# Designing a minibinder for an anti-sigma factor antagonist

The target is an anti-sigma factor antagonist from Eubacteriales.

Target sequence: MIIKIYRDNKTVYVKPKGAISFLTINEIKKQVYDFINADDTVLVMDLSKVDFIDSSGIGLLISFLKHMKKRGGKVVLEYPKLGVQKLLEMTRIDQLFEVKKKPEPTTGSWQEFL

Starting binder: DEEEDDEEDEELVELLQEFLRLLERLAREQAAARHNRYRVRVRDRRDERLLRRAEERIYRMVQKILKELEEAQ

A model of the two together, with the target as the first chain:
Amino acid sequence: MIIKIYRDNKTVYVKPKGAISFLTINEIKKQVYDFINADDTVLVMDLSKVDFIDSSGIGLLISFLKHMKKRGGKVVLEYPKLGVQKLLEMTRIDQLFEVKKKPEPTTGSWQEFL
Amino acid sequence: DEEEDDEEDEELVELLQEFLRLLERLAREQAAARHNRYRVRVRDRRDERLLRRAEERIYRMVQKILKELEEAQ
């Protein structure tokens, strides 16, 4: 798993590559939490190089969201590919997040997946 | 509490896993059946019920999380 993490002002940018899945979530979680300081107010997850997310990956994103919200901050998901965006909509998880720079909007209905 | 959040997250992950596995199975069956002149739809009453129940539970968990986040502000 390749993860680039850096800070600009009080915003932490996390740029995972490949998969956010049961195989990778523990490493991502550790690297992100080891990097975040108490002063950070925004966590940006750049999904532009993420090809796959499973249920465990979604759980990780929710953990980040709860963590940042407890400190009065927020999590932004950016550049989800069409497949990832469709997954977030089908599961209604997109309702939890501010999602920016996403592909064309869809309805998020599982009936449309088939 | 962190323990309650962890159990809630684990439950949501399990619900999502069940939902996505069922969708993936149906998608595979649809691809395999496409050559035989019909589209595989969610017409199996059991599969449709399972998908609707999973979706409803996921929706309720999402709404619970949204409420918790509003209270944390």

No experiment stands behind these structures or binding outcomes; all are computed predictions.

## Mutant 1

Is a binder with Ile65 to Ala and Leu66 to Met worse at binding than the starting design?

Prediction: Yes, far worse. Both original residues, on the binder's second helix, rest against target Leu96. Alanine is shorter and methionine more flexible, so this hydrophobic contact may loosen, though the mutant cannot be placed reliably. The starting design remains the current lead.

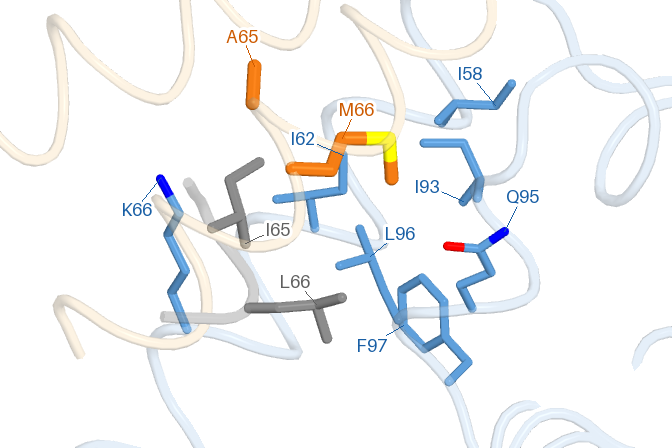
Ile65 to Ala and Leu66 to Met, overlaid on the earlier pose near target Gln95 and Leu96, with old side chains gray, new ones orange and target residues blue. Here and below, any dashes link polar atoms that lie close in one sampled model; a bond that most other predictions lack is treated as absent in the text.

## Mutant 2

What do Leu12 to Phe, Leu16 to Phe and Leu69 to Gln mean for target engagement?

Prediction: Probably weaker engagement. Binder Leu12 meets target Ile62, Leu16 meets target Ile58 and Thr91, and Leu69 meets target Leu65, Lys66 and Lys69. With no dependable pose, crowding by the rings and lost hydrophobic contact at position 69 are only possibilities.

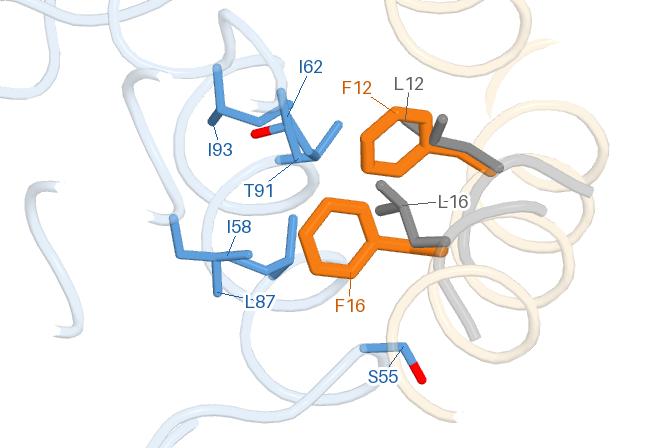
Leu12 to Phe and Leu16 to Phe, with target Ile58, Ile62 and Thr91.

## Mutant 3

Do Phe19 to Pro, Glu55 to Phe and Ile65 to Val weaken or strengthen the binder's grip?

Prediction: They weaken it. In a shifted pose, position 19 loses target Trp110, and Val65 moves from target Leu96 to Lys66. Phe55 reaches target Met90 and Thr91 but gives up glutamate's salt bridge to target Arg92. Proline, lacking a backbone NH, may also disturb the first helix.

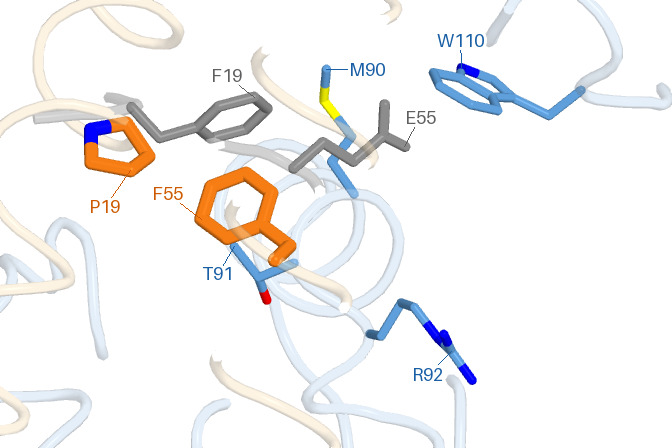
Phe19 to Pro and Glu55 to Phe, with target Met90, Arg92 and Trp110.

## Mutant 4

Do Leu16 to Phe, Phe19 to Tyr and Leu51 to Phe damage the interface?

Prediction: No, binding likely holds. The binder shifts, spreading Phe16 over a patch that includes target Ile58, Leu87 and Ile93, while Tyr19 meets target Leu87 and Thr91. Contacts with target Trp110 and the salt bridge to target Arg92 are lost, perhaps cancelling the gains. The changes are not kept.

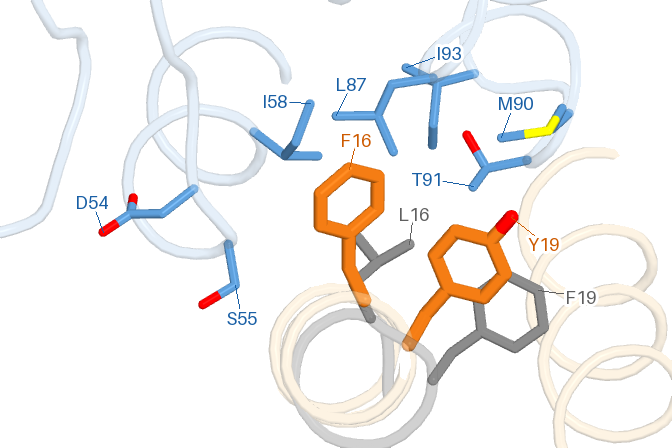
Leu16 to Phe and Phe19 to Tyr, with target Ile58, Leu87 and Thr91.

## Mutant 5

Do Gln17 to Glu and Phe19 to Val strengthen, weaken or preserve binding?

Prediction: They weaken it, by this estimate. Binder Gln17 only grazes target Ser55, whereas Phe19 lies against target Trp110. Valine offers less surface and suits helices less well, a plausible cause, but the mutant's placement is uncertain.

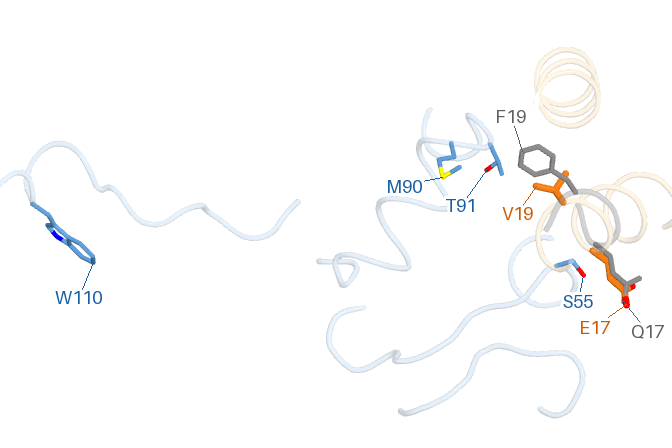
Gln17 to Glu and Phe19 to Val, with target Ser55 and Trp110.

## Mutant 6

Do Phe19 to Leu, Gln63 to Thr and Leu66 to Val strengthen or weaken the complex?

Prediction: They weaken it greatly. The original residues respectively touch target Trp110, hydrogen-bond to target Gln95 and cover target Leu96. Each replacement is smaller and may fall short of its partner, although no trustworthy pose emerges to show this.

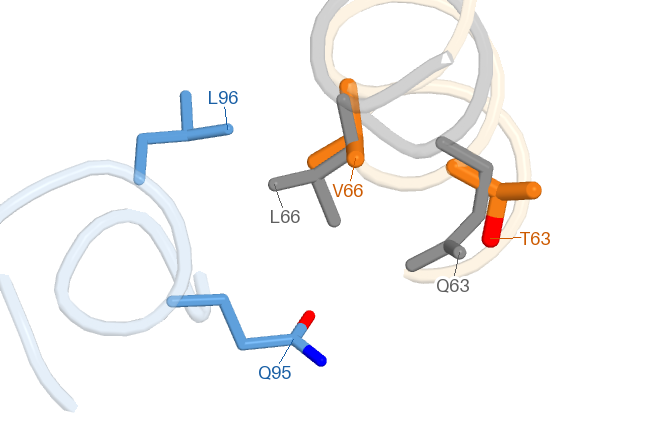
Gln63 to Thr and Leu66 to Val, with target Gln95 and Leu96.

## Mutant 7

Is the mutant with Gln17 to Ala and Glu55 to Arg worse at binding than the current lead?

Prediction: No, it is far better, and it becomes the current lead. Ala17 still only brushes target Ser55. Binder position 55 trades its salt bridge to target Arg92 and hydrogen bond to target Trp110 for a hydrogen bond to the backbone of target Met90. Arginine, a long hydrogen-bond donor, is well suited to reaching a backbone carbonyl.

The pose shifts too. Binder Phe19, Leu23 and Leu51 leave target Trp110, while binder Leu20 gains target Asp54 and Ser55, and binder Ile58 gains target Thr91. This new seating may explain the improvement, but neither change can be credited alone.

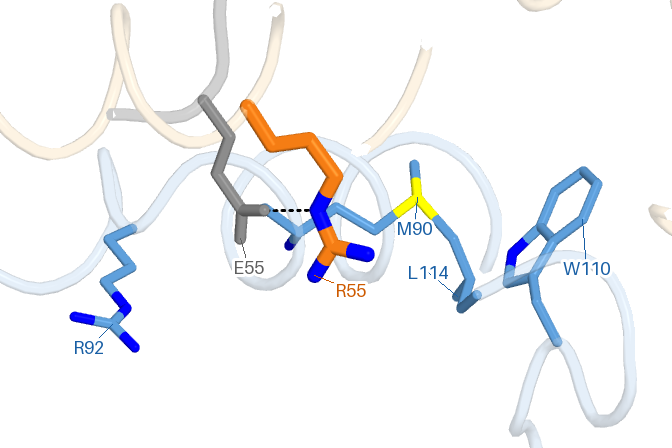
Glu55 to Arg, with target Met90, Arg92 and Trp110.

## Mutant 8

How do Arg52 to Tyr and Ala72 to Leu affect target engagement?

Prediction: Probably no change in engagement. Binder position 52 has no lasting contact either way. Leu72 newly leans on target Lys69 and Lys70, yet the pair brings no clear benefit and is not kept.

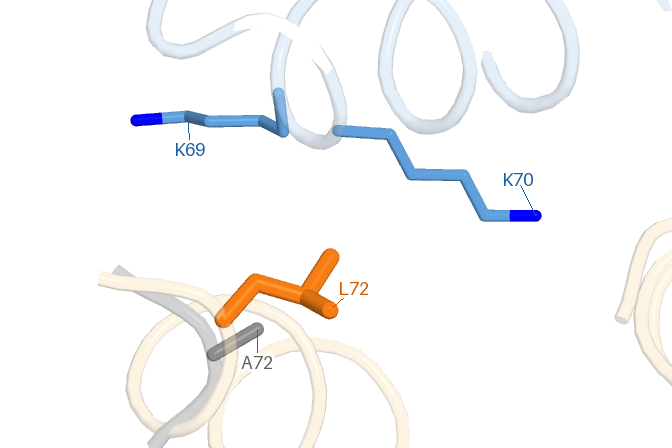
Ala72 to Leu, with target Lys69 and Lys70.

## Mutant 9

Do Ala17 to Ile and Arg41 to Asp loosen or tighten the grip?

Prediction: They loosen it sharply, leaving no reliable pose. Binder Ala17 sits at the edge of target Ser55, where branched isoleucine might not fit. Binder Arg41 has no stable target partner, though reversing its charge could act indirectly.

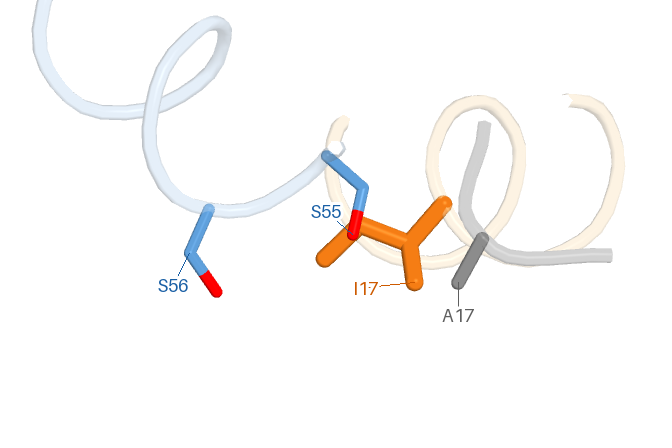
Ala17 to Ile, overlaid on the earlier pose near target Ser55 and Ser56.

## Mutant 10

Do Glu2 to Asp, Asp9 to Leu and Ala72 to Leu damage the interface?

Prediction: No, they likely benefit binding, and all three join the current lead. Asp2 turns a glancing contact with target Lys70 into a salt bridge. Leu9 gives up a salt bridge with target Lys66 to lie across target Gly59, Ile62 and Ser63, while binder Leu12 loses that isoleucine. Glycine leaves room on a helix surface, which leucine plausibly fills.

Leu72 again meets target Lys69 and Lys70. Since that brings no clear gain in mutant 8, the first-helix changes may matter more.

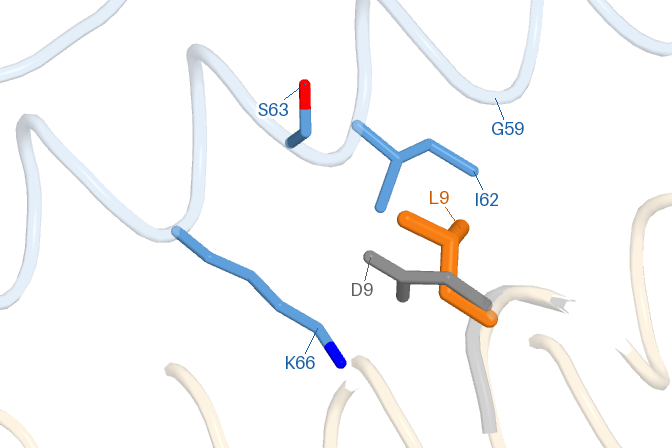
Asp9 to Leu, with target Gly59, Ile62, Ser63 and Lys66.

## Mutant 11

Is binding strengthened, weakened or preserved by Leu20 to Met, Arg52 to Tyr and Tyr59 to Lys?

Prediction: Preserved, by this estimate. Met20 keeps leucine's partners, and Tyr52 finds none. Lys59 loses tyrosine's hydrogen bond to the target Met90 backbone and brings positive charge near target Arg92. New packing of binder Leu16 and Val62 against target Ile93 may compensate. The current lead stays.

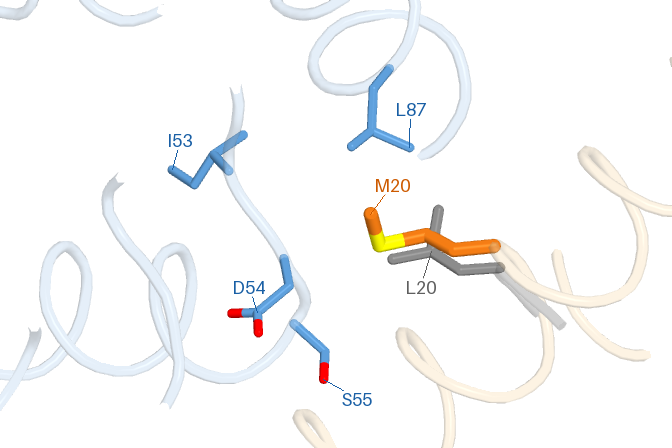
Leu20 to Met, with target Asp54, Ser55 and Leu87.

## Mutant 12

Do Ala17 to Leu, Phe19 to Gln and Leu72 to Glu strengthen or weaken the complex?

Prediction: They weaken it greatly. Leu17 reaches target Ile58 and Gly59 in a shifted pose, but Gln19 loses target Met90 and Thr91, and Glu72 only skims target Lys70. Binder Asp5 and Glu8 lose their salt bridges, although Glu10 gains one. Added bulk at 17 and lost hydrophobic surface at 19 may together unseat the helix.

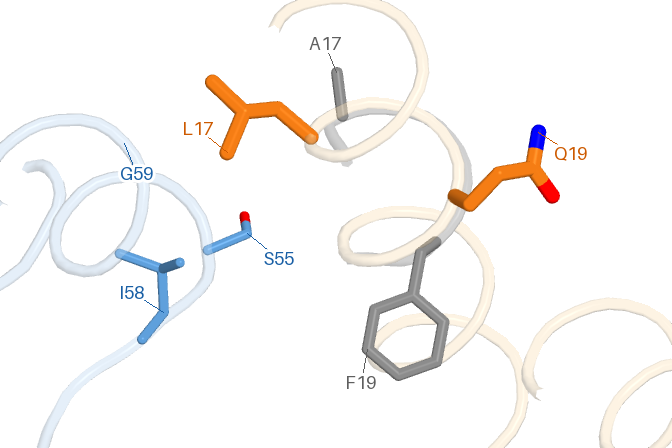
Ala17 to Leu and Phe19 to Gln near target Ser55, Ile58 and Gly59, with the old binder overlaid on the new pose.

## Mutant 13

Is the mutant with Glu8 to Gln, Leu16 to Gln and Ala17 to Gly a worse binder than the current lead?

Prediction: Yes, far worse, and its position is unresolved. Neutral Gln8 cannot keep the salt bridge to target Lys66, and Gln16 puts a polar group where leucine covers target Ser55, Ile58 and Thr91. Glycine also tends to destabilize helices, so any of the three could contribute.

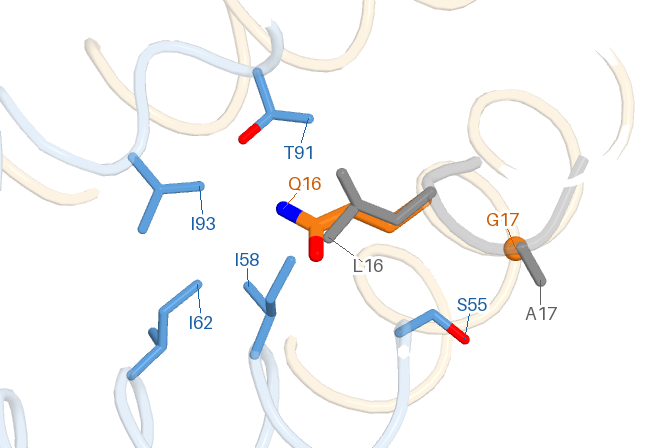
Leu16 to Gln and Ala17 to Gly, with target Ser55, Ile58 and Thr91.

## Mutant 14

What follows for target engagement from Leu20 to Met and Gln30 to Lys?

Prediction: Probably no change. Methionine, similarly hydrophobic, covers target Asp54, Ser55 and Leu87 as leucine does, and binder position 30 has no steady partner. Neither change is carried forward.

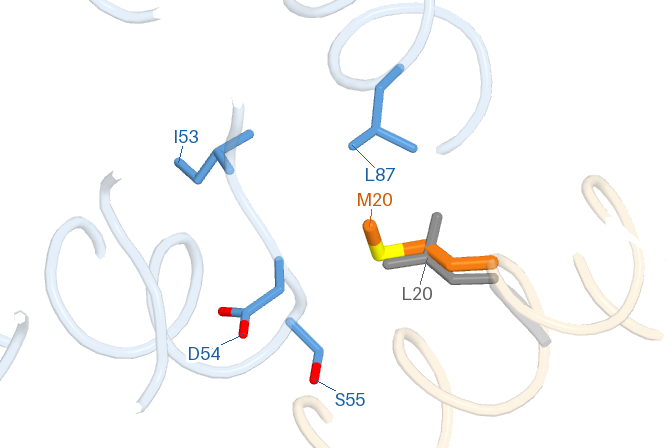
Leu20 to Met, with target Ile53, Asp54, Ser55 and Leu87.

## Mutant 15

Do Asp2 to Asn, Leu23 to Tyr and Tyr59 to Met weaken or strengthen the grip?

Prediction: They weaken it. Tyr23 retains target Met90, but Asn2 loses the salt bridge to target Lys70. Met59 keeps target Arg92 while losing target Thr91 and the backbone hydrogen bond. Binder Leu20 and Ile58 also shed contacts, so several losses may add up.

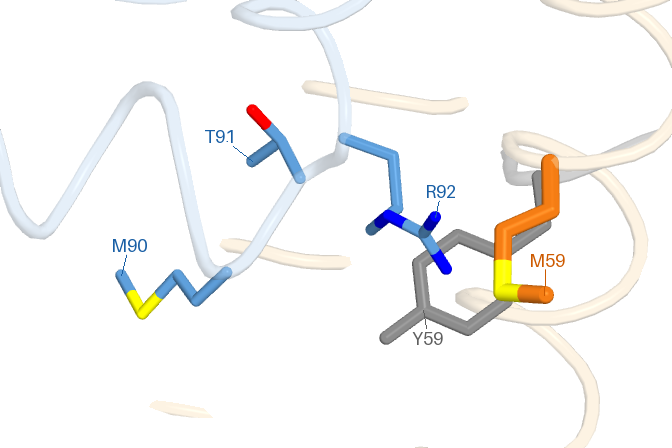
Tyr59 to Met, with target Met90, Thr91 and Arg92.

## Mutant 16

Do Glu14 to Ala, Tyr59 to Gln and Met61 to Leu harm the interface?

Prediction: No, binding likely holds. Gln59 reproduces tyrosine's hydrogen bond to the target Met90 backbone and its packing against target Thr91 and Arg92, suggesting that the ring is dispensable. Binder positions 14 and 61 make no lasting contact. The current lead is unchanged.

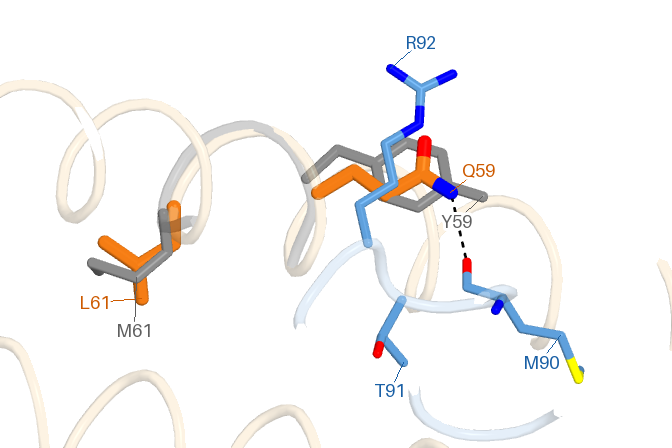
Tyr59 to Gln and Met61 to Leu, with target Met90, Thr91 and Arg92.

## Mutant 17

Do Tyr59 to Lys and Gln73 to Asn strengthen, weaken or preserve binding?

Prediction: They weaken it, by this estimate. Lys59 again loses the backbone hydrogen bond and sits near positive target Arg92, while Asn73 just grazes target Lys69 and Gly72. Repulsion may contribute, but mutant 11 tolerates the same lysine, so any cost seems to depend on the accompanying changes.

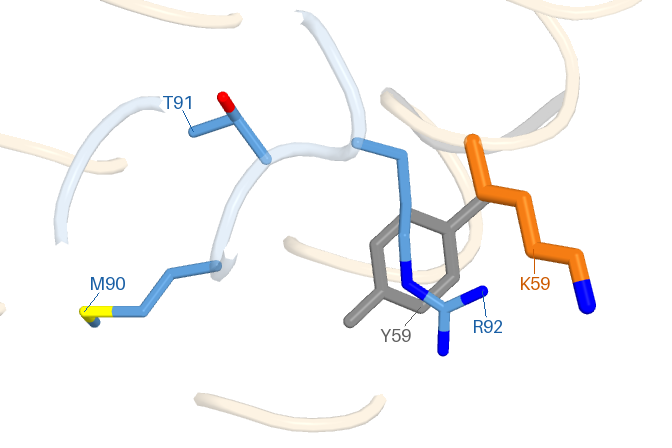
Tyr59 to Lys, with target Met90, Thr91 and Arg92.

## Mutant 18

Do Ala32 to Lys and Asp44 to Lys strengthen or weaken the complex?

Prediction: They do neither, and are not kept. Neither position steadily touches the target. Other contacts rearrange at no apparent cost, with binder Tyr59 moving its hydrogen bond from target Met90 to Arg92.

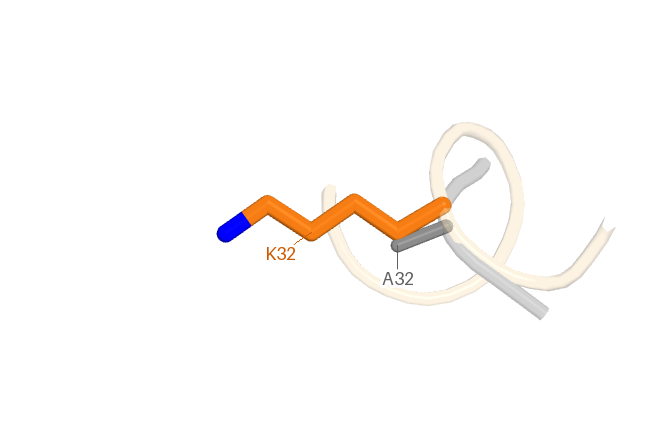
Ala32 to Lys, with no target residue close enough to draw.

## Mutant 19

Is the mutant with Ala27 to Gly and Leu72 to Thr worse at binding than the current lead?

Prediction: Yes, worse. Gly27 loses a faint contact with target Gln111, and Thr72 retains little of leucine's packing against target Lys69 and Lys70. Mutant 16 loses that packing harmlessly, however, so the poorer helix-forming tendency of glycine and threonine may also matter.

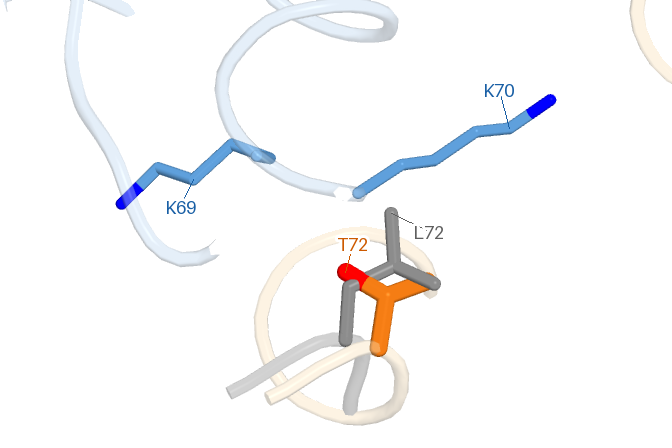
Leu72 to Thr, with target Lys69 and Lys70.

## What this target wants from a binder

The best design is mutant 10, predicted to bind far better than the start. It carries Gln17 to Ala and Glu55 to Arg from mutant 7, plus Glu2 to Asp, Asp9 to Leu and Ala72 to Leu.

Final binder: DDEEDDEELEELVELLAEFLRLLERLAREQAAARHNRYRVRVRDRRDERLLRRARERIYRMVQKILKELEELQ

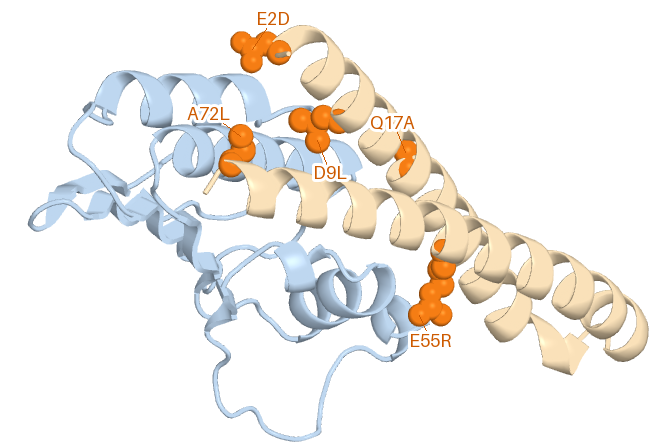
The final complex, with the target pale blue, the binder pale orange and side chains that differ from the start as orange spheres.

The predictions favor a hydrophobic stripe along the binder's first helix: Leu9, Val13, Leu16, Phe19, Leu20 and Leu23. It covers the target surface around Ser55, Ile58, Ile62, Leu87, Met90 and Thr91, and accepts methionine at binder position 20. Beside it, acidic residues at binder positions 2, 5 and 8 pair with target Lys70 and Lys66.

On the second helix, they favor long hydrogen-bond donors facing the target Met90 backbone, namely arginine at 55 and tyrosine or glutamine at 59, with binder Gln63 bonding to target Gln95. Hydrophobic side chains do the rest: binder Ile58 meets target Thr91, binder Val62, Ile65 and Leu66 surround target Leu96, and binder Leu69 and Leu72 lie along the target's lysines.

The predictions disfavor designs that shrink the side chains around target Leu96, put glutamine at binder position 16 or 19, add hydrophobic bulk at 17, or bring glycine or proline into the helices. Lysine at 59 is a context-dependent risk. Because every mutant combines changes, these preferences for individual positions remain inferences.